Engineer: What is the target?

Analyst: A CsbD-like domain-containing protein from the bacterium Rhodoferax sp. TH121, possibly shown here as a single domain. Its sequence is MKDAARYWALVESNWKQLAGQAKAQWGKFTDEELTAIAGRREQFMGKLQEHYALSTLEVERQMAQWARKASEPWFKKPPEKDTPS

Engineer: And the site, and the binder we start from?

Analyst: The site is mostly helical, with a run from L57 to Q65 that mixes acidic E58 and E60, basic R61 and small A64. K2 and A4 lie near it, as does a loop holding A53, L54 and S55. The binder is an antibody Fv, numbered sequentially along each chain. The starting heavy chain covers the helical run, and the light chain covers the loop. The starting heavy and light sequences are VH: QVQLVQSGAEVKKPGSSVKVSCKASGGTFSNFIYSWVRQAPGQGLEWMGGILPIFDTTNYAQKFQGRVTITADESTSTAYMELSSLRSEDTAVYYCARNVGEPDDSSSSSGGLGYIWGQGTTVTVSS VL: QSALTQPASVSASPGQSITISCTGTSSDVERYEYVSWYQQHPGKAPKLLIFDVSKRPSGVSHRFSGSKSGNTASLTISGLQAEDEADYYCASDDYKKGDVFGTGTKVTVL

This is the structural model for those sequences.
Amino acid sequence: MKDAARYWALVESNWKQLAGQAKAQWGKFTDEELTAIAGRREQFMGKLQEHYALSTLEVERQMAQWARKASEPWFKKPPEKDTPS
Amino acid sequence: QVQLVQSGAEVKKPGSSVKVSCKASGGTFSNFIYSWVRQAPGQGLEWMGGILPIFDTTNYAQKFQGRVTITADESTSTAYMELSSLRSEDTAVYYCARNVGEPDDSSSSSGGLGYIWGQGTTVTVSS
Amino acid sequence: QSALTQPASVSASPGQSITISCTGTSSDVERYEYVSWYQQHPGKAPKLLIFDVSKRPSGVSHRFSGSKSGNTASLTISGLQAEDEADYYCASDDYKKGDVFGTGTKVTVL
Repeated sequence: MKDAARYWALVESNWKQLAGQAKAQWGKFTDEELTAIAGRREQFMGKLQEHYALSTLEVERQMAQWARKASEPWFKKPPEKDTPS
Repeated sequence: QVQLVQSGAEVKKPGSSVKVSCKASGGTFSNFIYSWVRQAPGQGLEWMGGILPIFDTTNYAQKFQGRVTITADESTSTAYMELSSLRSEDTAVYYCARNVGEPDDSSSSSGGLGYIWGQGTTVTVSS
Repeated sequence: QSALTQPASVSASPGQSITISCTGTSSDVERYEYVSWYQQHPGKAPKLLIFDVSKRPSGVSHRFSGSKSGNTASLTISGLQAEDEADYYCASDDYKKGDVFGTGTKVTVL
């Protein structure tokens, strides 16, 4: 499974903690929008594209970059063996 | 420091296909947009499409939809463009280009379509 | 299709300044935040001069500057030099249609 999908799953699961970071990164979002999005990837992508007039590819690129950084506290590498971190 | 190195020149017959490669070196591969741009002799630049390898998502210019396929192989850090049903008007230099060249922590910057360019691949379509 | 319109050619003497316009349709005005400019010498790949309307990548001369007003982006080359003789293209990121290039401008140094 692709790491990018796991990064965003962690963002969604921790959205209450991460929505403020998203607003700091993309200042055009309102708190009401971020609450309504609730960390759902497609809804965030649509609003990001709407606010910034970016192409679909560029929006996805920015989201992947941010999600990787934002999810680092919860992200683990897939185990090669039974090795808990 | 990052370079894009493209495959060599091709001579093709009408109706056939061509697949051009673009190998990235000197950095991470997956979270950059790789675009394909062509230029017919004496003409301007024409965007064909692009790929974001981290999600394997593509966007194609409408003119090429159905004839172009853009792919990426993360294990070799290589993007590919395949153009099918070749015609004489497809004779051109084909460039790959990567957005974002320098480390810039601003994730809202596009970095332009082509911050880094490959050297170009000449494709000649003739009978 | 909706290419960005540029003058076909511009010429000036060494040391002068020139400005190359890049104009979209009125429907593109809000999308002009991500305009880039490329220089291309004969037989060479394009080189990025300006991105995001006015930002200069590392290593590009301060003689190149970019701006935008309404539906028109502009590239200004000050202190024109012989090596500036090249073709120049603008490009914009149209989120509905993908990227699009301008028609290109040939700059001649007299």

Engineer: How firm is the evidence?

Analyst: Structures and outcomes alike are computed, with a model judging the interface, and nothing here is measured.

Engineer: Step 1 combines three mutations: heavy S to E at position 110 in CDR-H3, light Y to W at position 34 in CDR-L1, and light Y to S at position 95 in CDR-L3. What happens?

Analyst: Together they are predicted to weaken binding, so the starting design remains the best design so far. Light Y34 hydrogen-bonds to the backbone of target Y52 and rests on L54, while light Y95 covers A53 and L54. Heavy S110 only grazes E58. The model finds no reliable placement for the variant, so its new contacts can't be read. One plausible cost is serine at light 95, which is too small to cover the loop as tyrosine does.

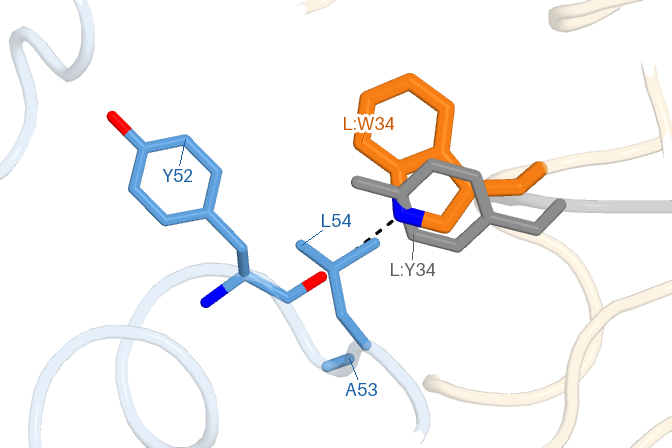
Light Y to W at position 34, old side chain gray and new one orange, near target residues Y52, A53 and L54 in blue. These views use one predicted model apiece and draw its polar contacts as dashes; some don't hold up in repeat predictions, and the text doesn't count them.

Engineer: Step 2 tries heavy F to Y at position 32 in CDR-H1, I to N at position 54 in CDR-H2, and S to P at position 108 in CDR-H3.

Analyst: By the model, this variant is more likely to bind, and all three mutations are carried forward. Heavy Y32 grazes R61 just as F32 did. Heavy N54 keeps A64 but gives up A4. At 108, a backbone hydrogen bond to Q62 gives way to proline lying against W26 and Y52, and that nonpolar contact may help. Elsewhere, heavy D56 gains a salt bridge with K2, while heavy N31 loses its hydrogen bond to the backbone of R61. The three mutations came together, so none can claim the gain.

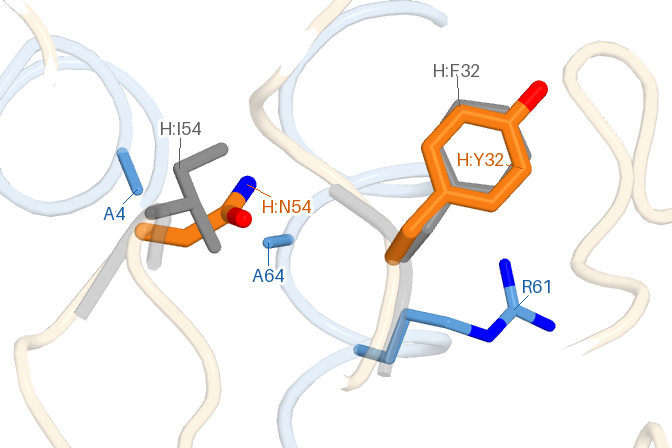
Heavy I to N at position 54 and F to Y at position 32, with target residues A4, R61 and A64.

Engineer: Step 3 puts larger rings in the heavy chain, I to F at position 33 and L to W at position 52, and adds a charge with N to D at position 99. Does the helix accept them?

Analyst: Binding is predicted to weaken greatly, and the best design so far is kept. Heavy I33 sits against L57, E58 and R61, and L52 against E60 and R61, while N99 makes only light contact with E58 and R61. The variant has no dependable modelled placement. The bigger rings may crowd a surface that is already well filled, though the steps don't separate the three mutations.

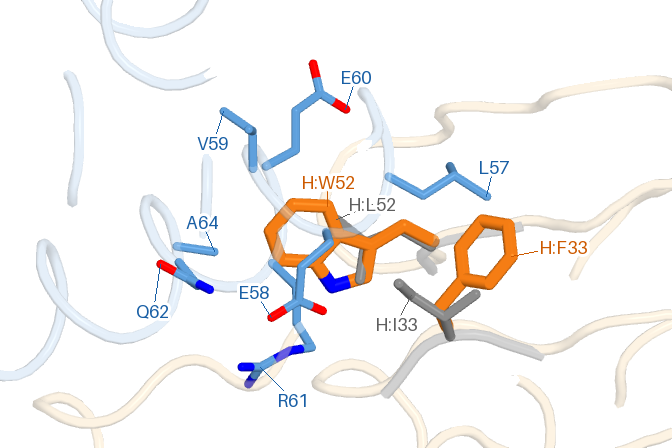
Heavy L to W at position 52 and I to F at position 33, laid onto the earlier design's pose, with target residues including L57, E58, E60 and R61.

Engineer: Step 4 stays with the heavy chain: N to Q at position 31, N to Y at position 59, and S to G at position 107.

Analyst: This one is less likely to bind, by the model, and is set aside. Heavy Y59 still covers L57, and G107 touches Q25 as lightly as S107 did. Heavy Q31 trades its contact with Q65 for a faint one with R61. The whole pose shifts: heavy N54 leaves A64, and light Y34 loses its hydrogen bond to the backbone of Y52, although light D93 gains one to the backbone of S55. Those losses may outweigh the gain, but no single mutation can be blamed.

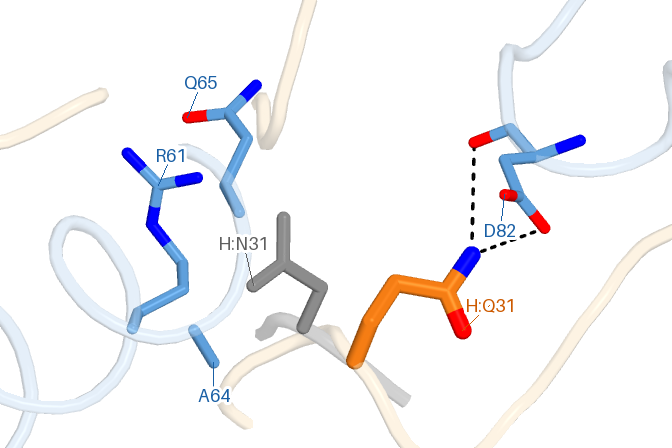
Heavy N to Q at position 31, with target residues R61, A64, Q65 and D82.

Engineer: Step 5 goes to both extremes of size, with heavy I to G at position 33 and N to W at position 54, plus light E to M at position 33.

Analyst: Predicted binding falls a long way, so nothing is carried forward. Before the change, heavy I33 holds L57, E58 and R61, heavy N54 meets A64, and light E33 lies against A53. The model can't place the variant with confidence. Glycine has no side chain to cover the helix, which may be part of the problem, but the three effects are mixed.

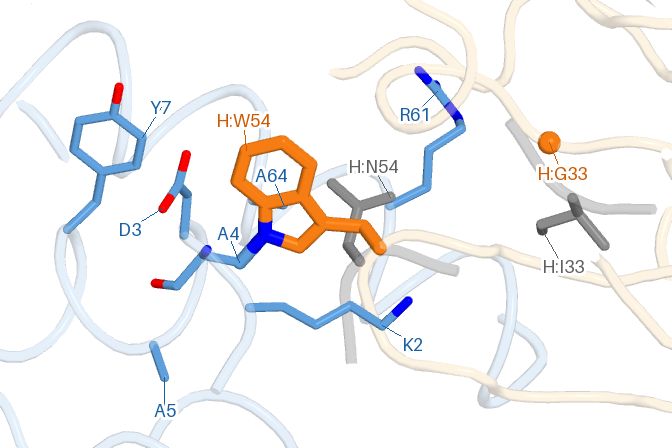
Heavy N to W at position 54 and I to G at position 33, with target residues including K2, A4, R61 and A64.

Engineer: Step 6 is a single mutation in CDR-H2, heavy F to V at position 55.

Analyst: It is predicted to strengthen binding, and V55 joins the best design so far. The contacts don't explain why. Phenylalanine lies against A4, A5, R41 and A64, whereas valine only brushes A4, R41, E60 and A64. Heavy N54 also loses its packing on A64, T57 its packing on L57, and D56 its salt bridge with K2. Perhaps a smaller side chain simply suits this spot better.

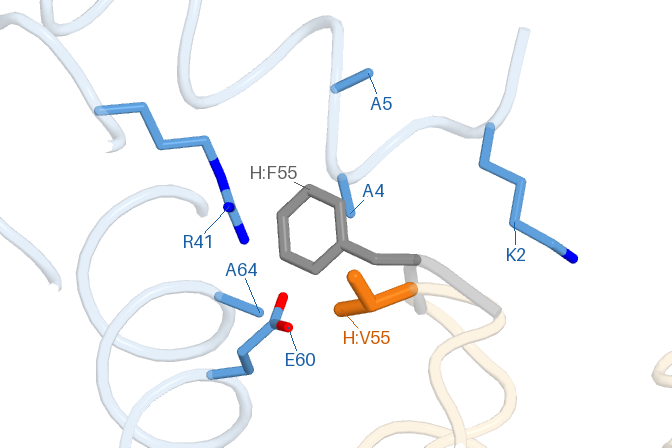
Heavy F to V at position 55, with target residues K2, A4, A5, R41, E60 and A64.

Engineer: Step 7 offers heavy R33 to the acidic E58. It takes I to R there, with heavy N to Y at position 31 and light Y to M at position 34.

Analyst: The model rates this far less likely to bind, and the best design so far stands. Heavy R33 does form a salt bridge with E58 and still covers L57, E58 and R61. Heavy Y31, though, moves from R61, A64 and Q65 to slight contacts with D3, Y7 and R68. Light M34 keeps L54 but loses the hydrogen bond to the backbone of Y52, which its side chain can't make. The pose shifts too, so a new salt bridge does not guarantee a better prediction.

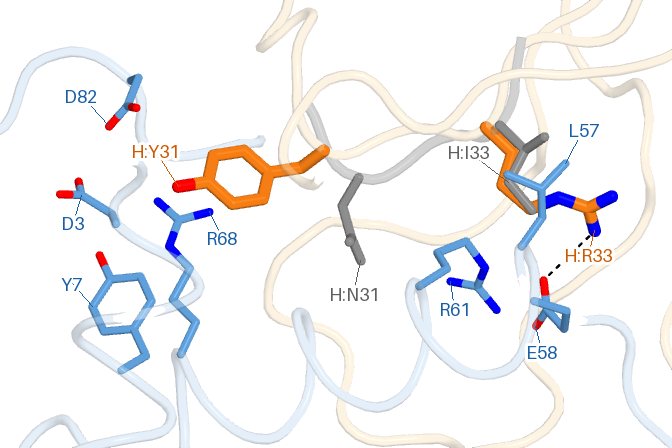
Heavy I to R at position 33 and N to Y at position 31, with target residues including D3, Y7, E58, R61 and R68.

Engineer: Step 8 is another single mutation, heavy G to Y at position 101 in CDR-H3. Does more contact help?

Analyst: No, it is predicted to weaken binding severely, and G101 stays. Tyrosine lies firmly against R61, where glycine only grazes it, and heavy T57 regains L57. Against that, heavy I33 loses its contact with E58. The listed contacts don't account for so large a drop; a bulky side chain may disturb the loop.

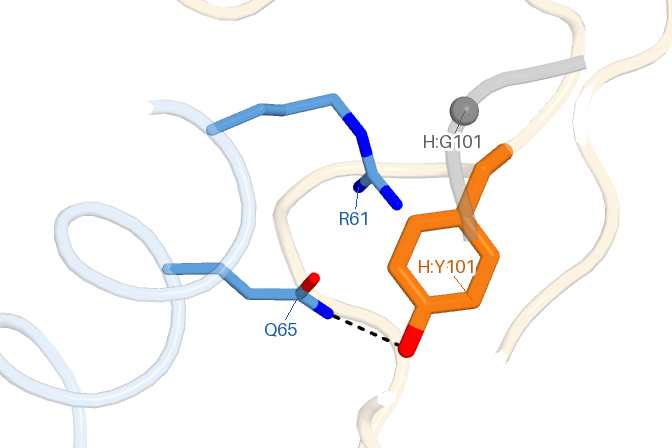
Heavy G to Y at position 101, with target residues R61 and Q65.

Engineer: Step 9 works within CDR-H2: heavy G to F at position 50, I to S at position 51, and N to L at position 54.

Analyst: Much weaker binding is predicted, and the variant is dropped. All three original residues touch the target only lightly, G50 and I51 at L57, and N54 at K2, A4 and A64. No trustworthy placement emerges for the replacements. Phenylalanine at 50 may be too large beside L57, but the combination hides each mutation's share.

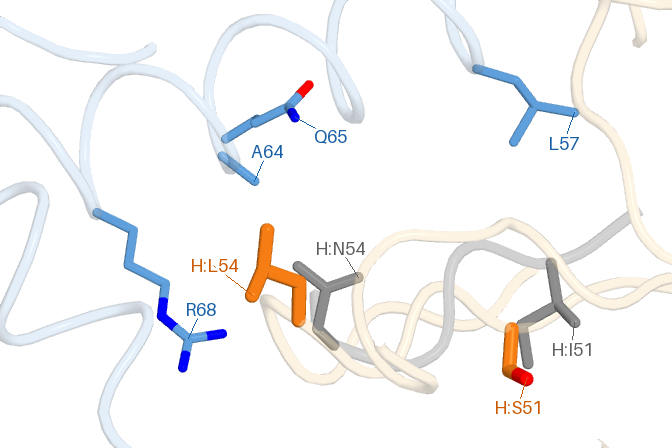
Heavy N to L at position 54 and I to S at position 51, with target residues L57, A64, Q65 and R68.

Engineer: Step 10 has heavy N to V at position 31, G to M at position 50, and D to F at position 56.

Analyst: Once more the model expects far poorer binding, and the best design so far is unchanged. Heavy N31 lightly touches R61, A64 and Q65, G50 brushes L57, and D56 rests on K2. The new side chains can't be placed reliably. Bulk at 50 is again a possible cause, not an isolated one.

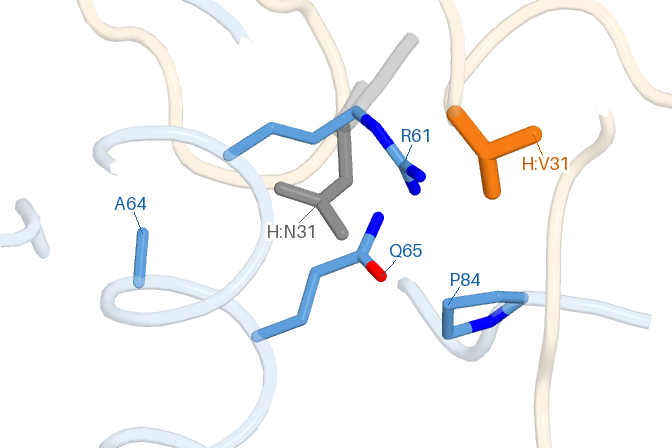
Heavy N to V at position 31, with target residues R61, A64, Q65 and P84.

Engineer: Step 11 tests position 56 alone, heavy D to G.

Analyst: Predicted binding is essentially level, so D56 is retained. Glycine only skims K2, where aspartate rests against it, while heavy T57 picks up L57. The new contact may offset the weaker one. Either way, the model doesn't seem to depend on aspartate here.

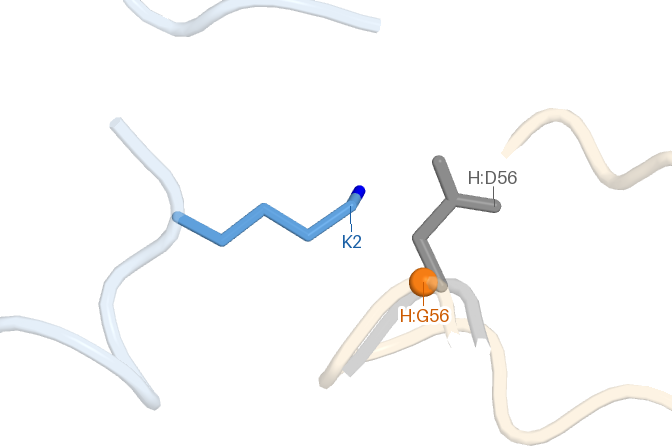
Heavy D to G at position 56, with target residue K2.

Engineer: Step 12 joins heavy D to H at position 56, heavy G to Y at position 101, and light Y to W at position 34.

Analyst: The combination is far less likely to bind, by the model, and goes no further. Heavy H56 has no lasting contact, and heavy E74 loses its salt bridge with K2. Heavy Y101 covers R61 and light W34 covers Y52 and L54, but light 34 loses its hydrogen bond to the backbone of Y52. Heavy P108 moves from W26 to Q25, and heavy E102 gains a backbone hydrogen bond to Q65. Since Y101 is predicted to be very costly alone, it may account for much of the drop.

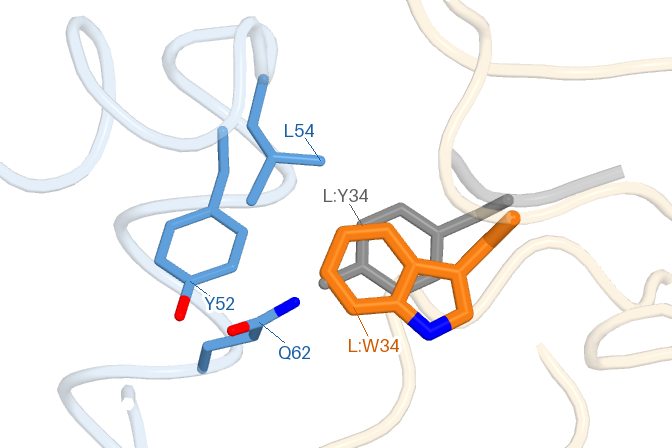
Light Y to W at position 34, with the old binder laid onto the new pose, near target residues Y52, L54 and Q62.

Engineer: Step 13 returns to heavy I to R at position 33, now with light D to G at position 93 and Y to E at position 95.

Analyst: A steep loss of binding is predicted, and none of it is kept. Heavy I33 covers L57, E58 and R61, light D93 meets S55, and light Y95 lies on Q49 and L54. The variant's placement is too uncertain to read. Charged glutamate may be a poor partner for nonpolar L54, though that effect isn't isolated.

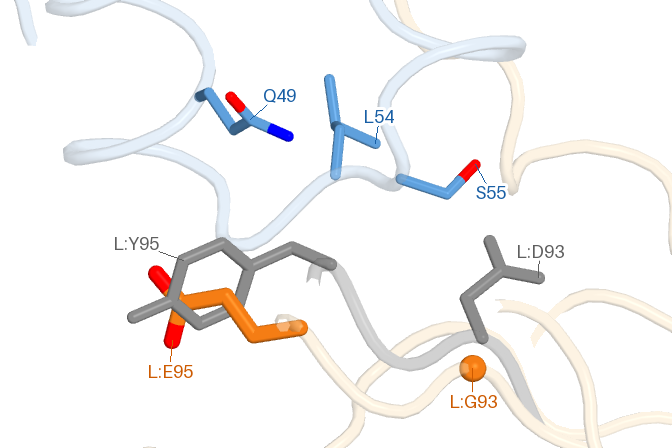
Light Y to E at position 95 and D to G at position 93, laid onto the earlier design's pose, with target residues Q49, L54 and S55.

Engineer: Step 14 changes three heavy positions near K2: P to T at position 53, N to T at position 54, and D to L at position 56.

Analyst: They are predicted to weaken binding by a wide margin, so the best design so far holds. P53 makes a backbone hydrogen bond to K2, and T53 loses it. T54 gives up light contacts with K2, A4 and A64, and L56 barely reaches K2. Heavy E74 also loses its salt bridge with K2. T57 gains L57, but the looser hold on K2 probably costs more.

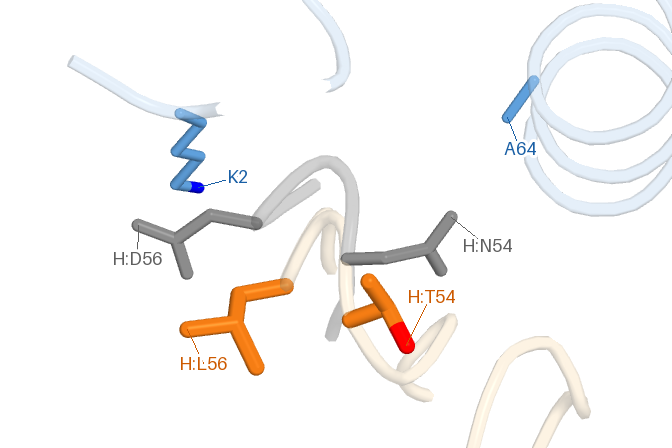
Heavy N to T at position 54 and D to L at position 56, with target residues K2 and A64.

Engineer: Step 15 takes heavy G to E at position 50, heavy T to L at position 57, and light Y to P at position 34.

Analyst: The model predicts a large loss, and the variant is rejected. Heavy T57 hydrogen-bonds to E60, light Y34 bonds to the backbone of Y52 and covers L54, and G50 only grazes L57. The new arrangement isn't resolved with confidence. Neither leucine nor proline has a side chain that can replace those hydrogen bonds, which may explain part of the loss.

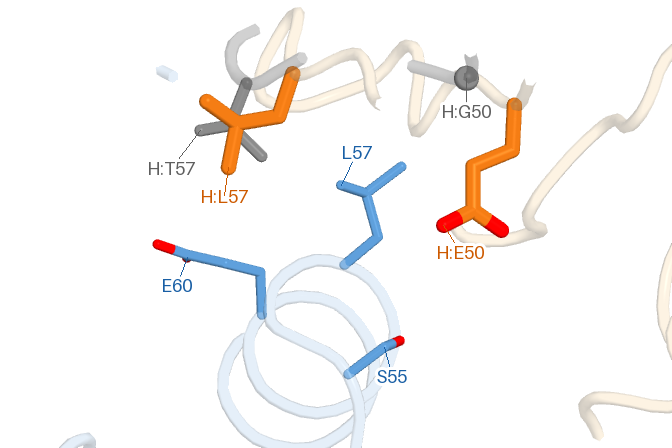
Heavy T to L at position 57 and G to E at position 50, with target residues S55, L57 and E60.

Engineer: So which design finishes best?

Analyst: The one from step 6, carrying heavy Y32, N54, V55 and P108. It is predicted to bind far better than the start, with moderate confidence in its modelled interface. Its heavy and light sequences are VH: QVQLVQSGAEVKKPGSSVKVSCKASGGTFSNYIYSWVRQAPGQGLEWMGGILPNVDTTNYAQKFQGRVTITADESTSTAYMELSSLRSEDTAVYYCARNVGEPDDSSPSSGGLGYIWGQGTTVTVSS VL: QSALTQPASVSASPGQSITISCTGTSSDVERYEYVSWYQQHPGKAPKLLIFDVSKRPSGVSHRFSGSKSGNTASLTISGLQAEDEADYYCASDDYKKGDVFGTGTKVTVL

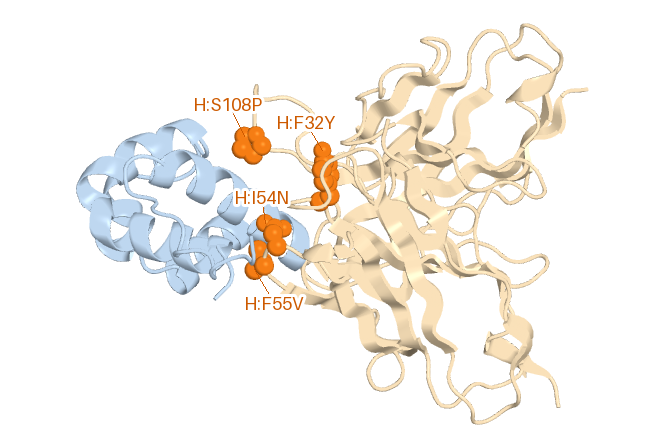
The whole final complex, target pale blue and binder pale orange, with side chains that differ from the start as orange spheres.

Engineer: What does this target want from a binder?

Analyst: The predictions favor a mid-sized nonpolar side chain at heavy 33, against L57, E58 and R61. Phenylalanine, glycine and arginine all appear there in losing variants, though never alone. Heavy L52 covers E60 and R61, and heavy T57 offers a polar partner for E60. Around K2, the backbone of P53 and the acidic E74 look useful, while D56 seems replaceable by glycine.

On the light chain, tyrosine at 34 can both bond to the backbone of Y52 and cover L54. Tryptophan, methionine and proline there all come in losing combinations. Tyrosine at 95 covers Q49 and L54, and serine and glutamate fare no better in company.

The clearest single-mutation lessons are to prefer valine over phenylalanine at heavy 55 and to avoid tyrosine at heavy 101. Heavy G50 is also best left small, since every larger replacement sits in a losing variant. Proline at 108 belongs to a winning set, so its own share is unknown. Above all, added contact, even a salt bridge, is no promise of better predicted binding.